Design review of a minibinder against a bacterial four-helix bundle protein

Target sequence: MKGDDIAERLLDFSARIVKLANALPKSTVGMHVCGQIVRSGTSAGANYEEARGAESKSDFVHKLAISLKELRETRYWLKVISRTELIAPARMRRITQEADELCRIVSKSISTVRQRKPNAEKRR

Starting binder sequence: DDEEEEEIFEERLEFLEEELEEISEIFERKLDKLQKMKRKMKKGGSDPDGKKEVKKLEKELVKLLEQMHQIQMEYDDGEMEKKELEAERQ

The predicted pose of the binder on its target:
């Protein structure tokens, strides 16, 4: 999958996370999860966009790793929401699958970039 | 050596997964208790002792969420470290 396609999916994902968070209960627990998932869910795409503007391979990989970390946190909160039924599990299925797919895609992107220029020292 | 390091990472990841599951189960039980208490209070009118218990339980639930979040972060960091070690050996 090309970087433009991934960026578009992450933007759409961010929008879906914000919409989902608005459906959380206005309870103390619901508001806590809302704050956490909105922060992590929107930060993933923002960090991916920063990676696309990176000045070096090392900077690019670093920003992708941050984006991946935020995606994994978001995936976790989605699982918490589903298990606790803060939102009906049936409504959570597709967004949770997308989070999981995005985690795998970004993880693969990191691996692919690291393989472009093998370091001779890694061959020990 | 590398094999010993990988075993340590795997054992730590398994421990974090188990800890997260245990805390998640406690969270779910307390959340159910909170929901039941709130339904009872709606029907019973004003109850100062029940209101204090609800606030105490809400604080406990937030602390559990914070613990679950921290464990997840530690797990993710460890998993990334493990993948980097595996990549170096190829």
């Amino acid at each position: 999958m090309k970087g433009d396609d991934i960026a578009e999916r992450l933007l759409d994902f961010s929008a879906r996370i914000v919409k989902l968070a608005n459906a959380l209960p206005k309870s103390t627990v619901g508001m806590h999860v809302c704050g956490q998932i909105v922060r992590s869910g929107t930060s993933a795409g923002a960090n991916y966009e920063e990676a696309r503007g990176a000045e070096s391979k090392s900077d690019f990989v670093h920003k992708l790793a941050i984006s991946l970390k935020e995606l994994r946190e978001t995936r976790y909160w989605l699982k918490v929401i589903s298990r606790t039924e803060l939102i009906a599990p049936a409504r959570m299925r597709r967004i949770t699958q997308e989070a999981d797919e995005l985690c795998r895609i970004v993880s693969k992107s990191i691996s692919t970039v690291r393989q472009r220029k093998p370091n001779a020292e890694k061959r020990r | 050596d590398d094999e010993e390091e990988e075993e340590i990472f795997e054992e730590r990841l398994e421990f974090l997964e188990e800890e997260l599951e245990e805390i998640s189960e406690i969270f779910e039980r307390k959340l159910d208790k909170l929901q039941k208490m709130k339904r009872k209070m709606k029907k019973g009118g004003s109850d100062p002792d029940g209101k204090k218990e609800v606030k105490k339980l809400e604080k406990e639930l937030v602390k559990l969420l914070e613990q679950m979040h921290q464990i997840q972060m530690e797990y993710d960091d460890g998993e990334m470290e493990k993948k980097e070690l595996e990549a170096e050996r190829q």

All structures and outcomes here come from computational prediction and assessment of the interface, not from measurement.

1. The starting design, as the current lead, receives E to V at position 66, Q to N at 72 and M to R at 80. The old residues graze target H32, pack on target Y76 and contact target A65, respectively. The predicted takeaway is that binding deteriorates sharply, so the mutant is dropped. No reliable pose emerges. Arginine may be repelled by target K69 and R72, but its effect cannot be separated from the others.

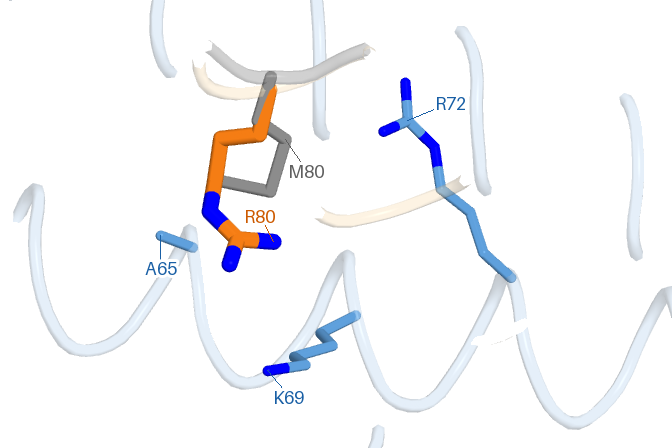
M to R at position 80, overlaid on the earlier pose near target A65, K69 and R72, with the old side chain gray, the new one orange and target residues blue. Throughout, dashed lines are the polar contacts of just the one model drawn; the text follows the consensus of the predictions, so the two can differ.

2. The replacements are L to V at position 31 and L to P at 61, where the leucines pack on target T84 and V29, respectively. With these in place, the binder is predicted to underperform the current lead, which stays. Its placement on the target is uncertain. Proline probably disrupts the binder's second helix, and the shorter valine may also give up packing.

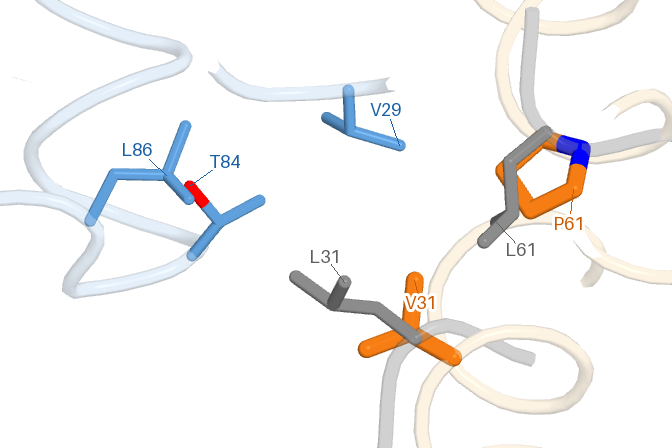
L to V at position 31 and L to P at 61, with target V29, T84 and L86.

3. This mutant has D to G at position 1, which has no lasting target contact, and E to Q at 28, which packs on target R83. Under these replacements, the modelled interaction is essentially unaffected, and neither is kept. G1 stays out of contact and Q28 only brushes target R83. Binder L20, E21 and F27 lose contacts, while binder E66 and M73 gain packing on target H32 and E73. Those first-helix contacts seem replaceable.

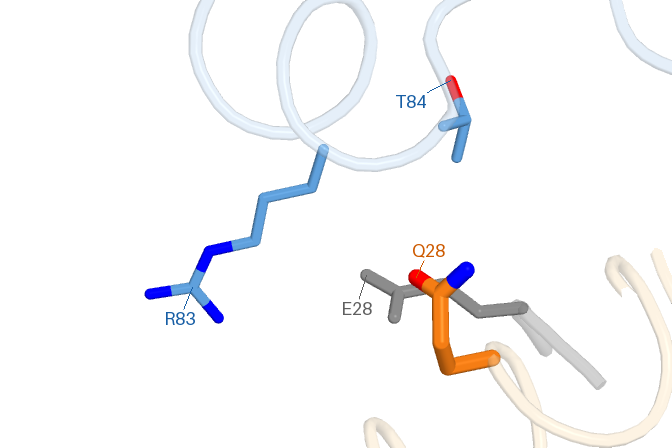
E to Q at position 28, with target R83 and T84.

4. Next come E to I at position 58 and K to N at 83. Binder E58 packs and hydrogen-bonds with target T28, while binder K83 hydrogen-bonds to target S107 near the like charge of target R72. The computed verdict is greatly reduced binding, and the current lead stands. The model finds no dependable pose. Isoleucine's side chain cannot hydrogen-bond and asparagine may be too short, so either could be responsible.

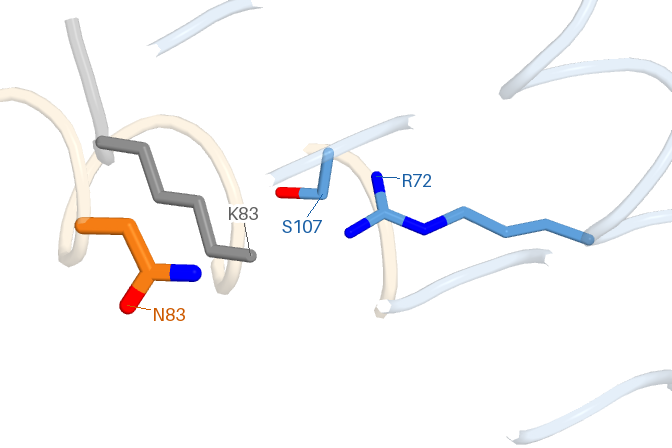
K to N at position 83, with target R72 and S107.

5. The sole replacement is E to Q at position 58, the residue that packs and hydrogen-bonds with target T28. According to the structural model, it decreases binding severely, and it is discarded. There is no trustworthy pose to inspect. Glutamine keeps the size but removes the charge, suggesting that the carboxylate matters at this end of the site.

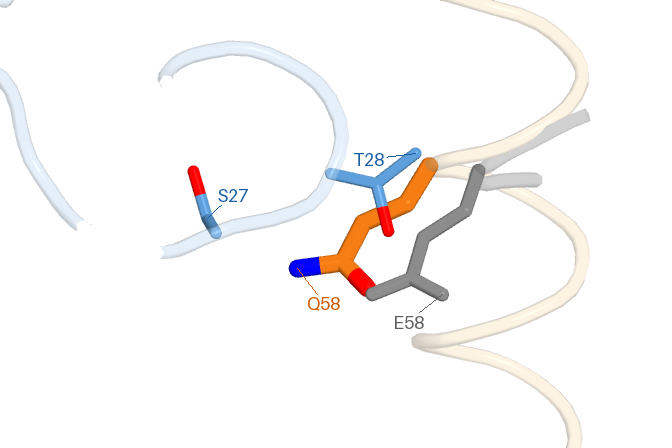
E to Q at position 58, with target S27 and T28.

6. This mutant combines F to Y at position 27, H to N at 69 and Q to R at 72. Binder F27 packs on target V29 and T84, binder H69 hydrogen-bonds to target E73 and packs on it and W77, and binder Q72 rests on target Y76. The takeaway is that predicted binding holds roughly steady, so the current lead is retained. Y27 keeps its packing, and N69 keeps the hydrogen bond and the W77 contact. The new R72 stays on target Y76 and adds a salt bridge to target E73. These replacements may simply preserve the old roles, or offset one another.

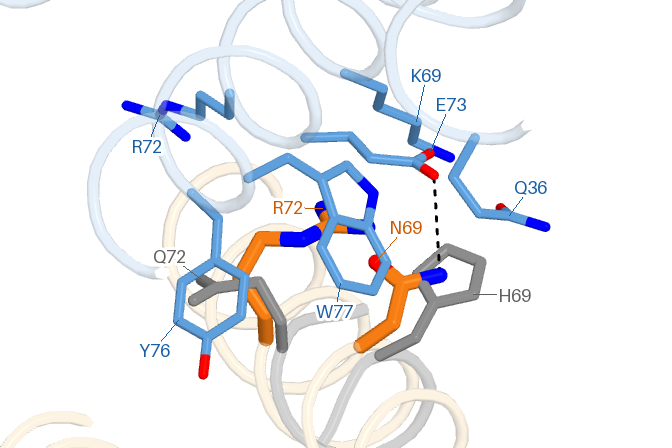
H to N at position 69 and Q to R at 72, with target residues including E73, Y76 and W77.

7. The replacements are L to M at position 20, E to Q at 21 and M to I at 68. Binder L20 packs on target Y76, E21 forms a salt bridge with target R83, and M68 packs on target Y76 and V80. With all three in place, the binder is expected to fall far below the current lead, and none is kept. No convincing pose is found. Mutant 3 tolerates losing the contacts at 20 and 21, so suspicion falls tentatively on isoleucine, which is branched and less adaptable than methionine.

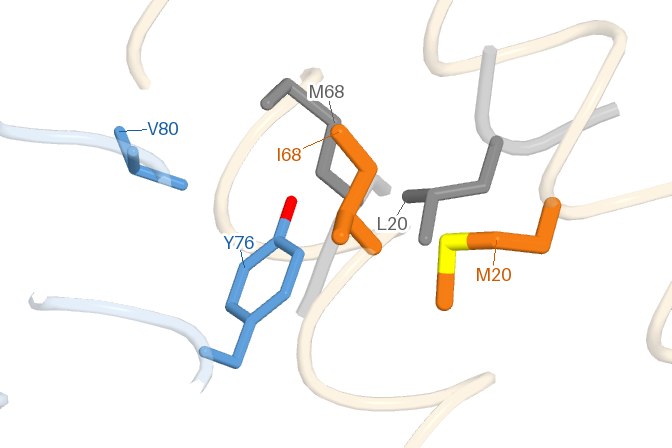
M to I at position 68 and L to M at 20, with target Y76 and V80.

8. Here the replacements are E to D at position 66, H to R at 69 and M to Q at 80. Binder E66 skims target H32, H69 engages target E73 and W77, and M80 packs on target A65. Under this mutant, the predicted interaction is favored, and it becomes the current lead. D66 hydrogen-bonds to target H32, and Q80 to target R72 and S107. Binder R69 lies against target E73, Y76 and W77, with a backbone hydrogen bond to Y76. The pose shifts, giving up contacts at binder L20, E21 and F27 and adding others at L65 and M73. Better polar pairing along the second helix plausibly explains the gain, though no replacement is isolated.

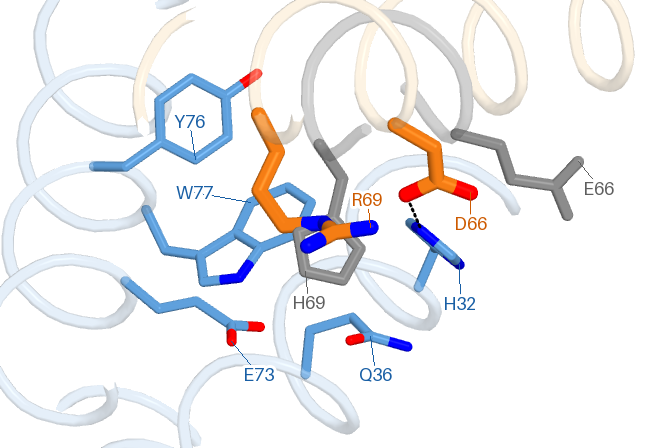
H to R at position 69 and E to D at 66, with target H32, Q36, E73, Y76 and W77.

9. This mutant carries Q to H at position 80 and E to R at 84. Binder Q80 hydrogen-bonds to target R72 and S107, and E84 packs on target R114 and forms a salt bridge with it. The modelled verdict is reduced binding, so both are dropped. H80 trades the earlier hydrogen bonds for one to target R114, while R84 only packs there. The lost hydrogen bonds and the meeting of like charges are both plausible costs.

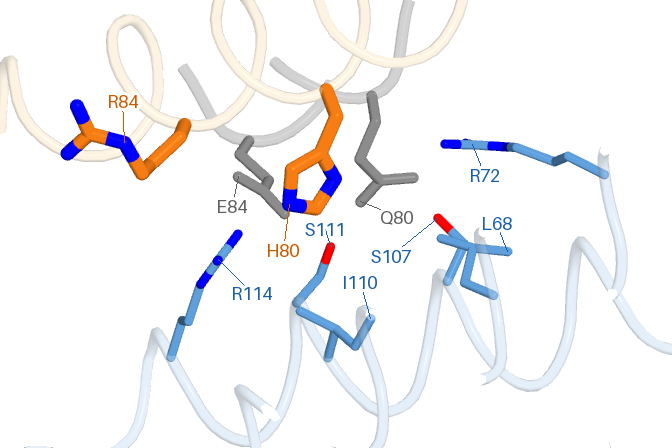
Q to H at position 80 and E to R at 84, with target residues including R72, S107 and R114.

10. The replacements are E to F at position 84, the salt-bridge partner of target R114, and A to E at 87, which hardly reaches target Q115. According to the model, the pair increases binding, giving a new current lead. F84 packs on target I110 and R114, and E87 hydrogen-bonds to target S111. An aromatic ring suits isoleucine and the long arginine side chain, and together with the new hydrogen bond it apparently outweighs the lost salt bridge.

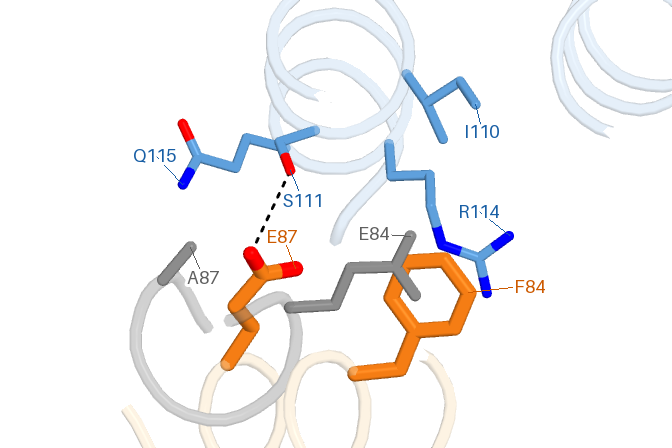
E to F at position 84 and A to E at 87, with target I110, S111, R114 and Q115.

11. Next are L to Y at position 65 and F to A at 84. Binder L65 packs on target W77 and V80 and has a backbone hydrogen bond with target Y76, while F84 covers target I110 and R114. The takeaway is a steep predicted loss of binding, and the current lead is unchanged. The pose cannot be assigned with confidence. Tyrosine may crowd the middle of the interface, while alanine is probably too small to replace the ring's packing.

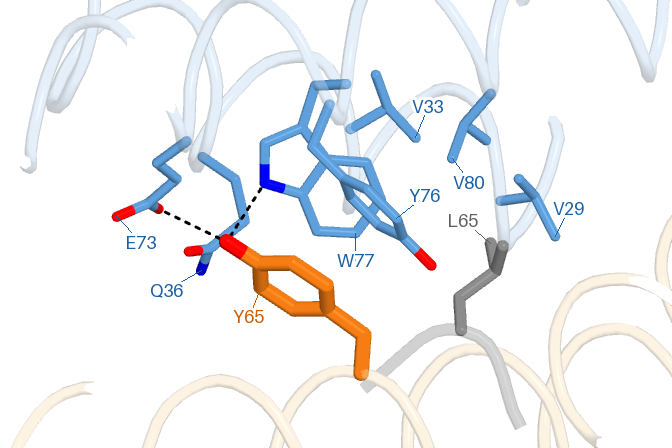
L to Y at position 65, with target residues including Y76, W77 and V80.

12. The single replacement is R to D at position 69, where arginine lies against target E73, Y76 and W77 and has a backbone hydrogen bond with Y76. With aspartate in place, the binder is predicted to trail the current lead by a wide margin, so arginine stays. No credible pose is obtained. Histidine, asparagine and arginine are all accommodated here, which points to repulsion from target E73 more than to short length alone.

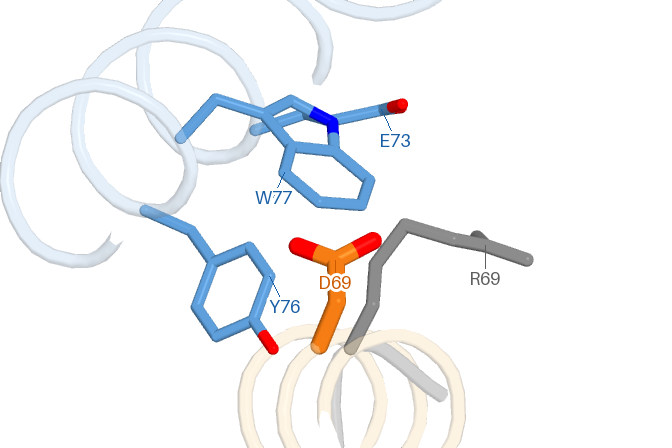
R to D at position 69, overlaid on the earlier pose near target E73, Y76 and W77.

13. This mutant has D to L at position 76, F to Y at 84 and E to K at 87. Binder D76 packs on target R72, F84 packs on target I110 and R114, and E87 hydrogen-bonds to target S111. Under these replacements, the computed interaction is strongly disfavored, and the mutant is set aside. L76 still touches target R72, but Y84 and K87 lose stable contact. Lysine may be repelled by target R114, and the tyrosine hydroxyl may fit poorly. Removing the acid beside target R72 could also contribute.

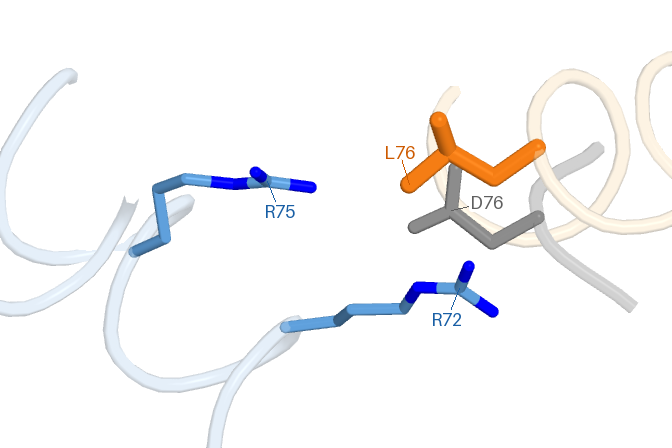
D to L at position 76, with target R72 and R75.

14. The only replacement is L to F at position 31, which packs on target T84 from the binder's first helix. The predicted verdict is improved binding, and the mutant becomes the current lead. F31 keeps the same partner, and binder M73 gains packing on target K69. The larger ring may fill this edge of the interface better, although the contacts alone do not establish that.

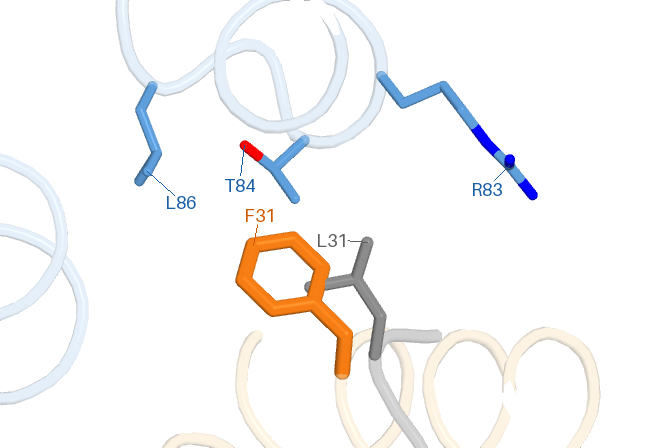
L to F at position 31, with target R83, T84 and L86.

15. This mutant pairs E to Q at position 58, which packs and hydrogen-bonds with target T28, with D to E at 76, which packs on target R72. According to the model, the pair decreases binding, and neither is kept. Q58 hydrogen-bonds to the side chain and backbone of target T28 and packs on target V29, while E76 forms salt bridges with target R72 and R75. Elsewhere, binder M73 loses target K69 and binder K83 loses target S107. The local gains do not explain the decline, but mutant 5 suggests that losing the charge at 58 contributes.

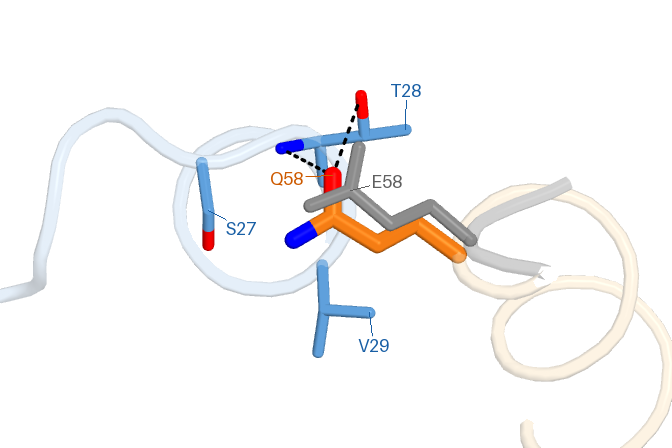
E to Q at position 58, with target S27, T28 and V29.

16. The replacements are K to E at position 55, which has no persistent target contact, and E to D at 88, which forms a salt bridge with target R114. The takeaway is that predicted binding improves, and this is the new current lead. D88 keeps the salt bridge and E55 hydrogen-bonds to target T28. Binder E58 switches from that threonine's side chain to the backbone of target T28 and V29, and binder V62 gains packing on T28. Carboxylates suit the backbone amides exposed at the start of a helix, so this rearrangement is a likely benefit, though D88 may contribute too.

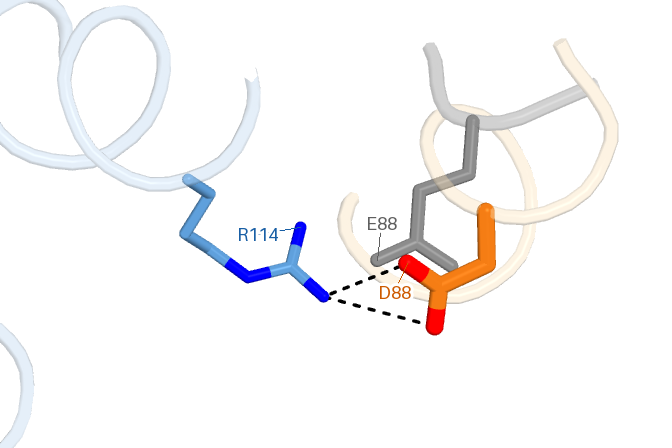
E to D at position 88, with target R114.

17. This mutant has S to D at position 24 and Q to D at 70, where neither old residue holds a target contact. With both in place, the binder is predicted to roughly match the current lead, and they are not adopted. D24 forms a salt bridge with target R83, while D70 remains unengaged. Binder R69 gains polar contacts with target Q36 and E73, and binder E87 loses packing on target S111. Exposed polar contacts may add little because water competes for them.

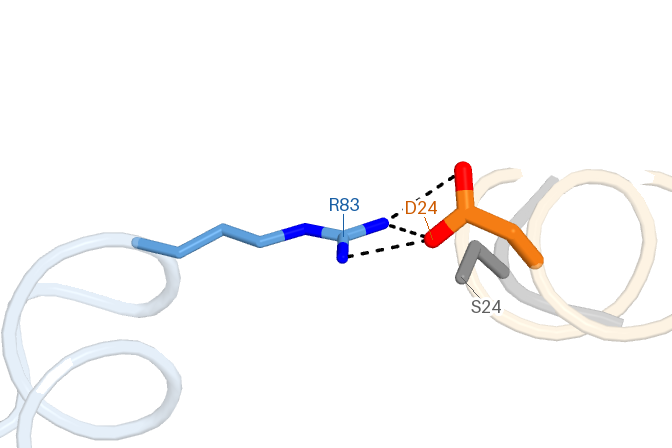
S to D at position 24, with target R83.

The best design overall is mutant 16, which has a confidently modelled interface and is predicted to bind far better than the start. It carries binder F31, E55, D66, R69, Q80, F84, E87 and D88 from mutants 8, 10, 14 and 16.

Final binder sequence: DDEEEEEIFEERLEFLEEELEEISEIFERKFDKLQKMKRKMKKGGSDPDGKKEVEKLEKELVKLLDQMRQIQMEYDDGEQEKKFLEEDRQ

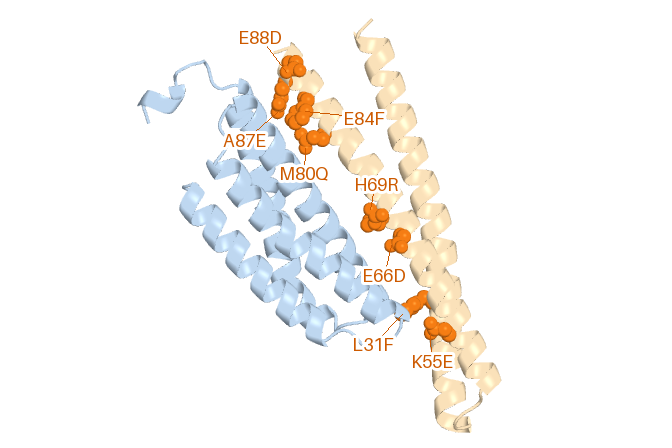
The whole final complex, with the target pale blue, the binder pale orange and side chains that differ from the start as orange spheres.

The predictions favor a binder whose long second helix carries most of the interface. At one end, they favor glutamates at binder positions 55 and 58 for target T28 and V29, and aspartate at 66 for target H32. In the middle, they favor nonpolar binder L61, V62, L65 and M68 against target V29, H32, Y76, W77 and V80, with arginine at 69 across target E73, Y76 and W77. The first helix adds phenylalanines at 27 and 31 on target T84. Further along, binder D76, D77 and Q80 suit target K69 and R72, and binder K83 hydrogen-bonds to target S107 and S111. At the far end, the preferred combination is phenylalanine at 84 on target I110 and R114, with acids at 87 and 88 near target S111 and R114.

The clearest predicted liabilities, each tested alone, are aspartate at binder position 69 and glutamine in place of glutamate at 58. Evidence from combined replacements also argues against proline at 61, tyrosine at 65, isoleucine at 68, alanine or tyrosine at 84, and positive charges at 80, 84 or 87. Extra salt bridges do not reliably improve predicted binding.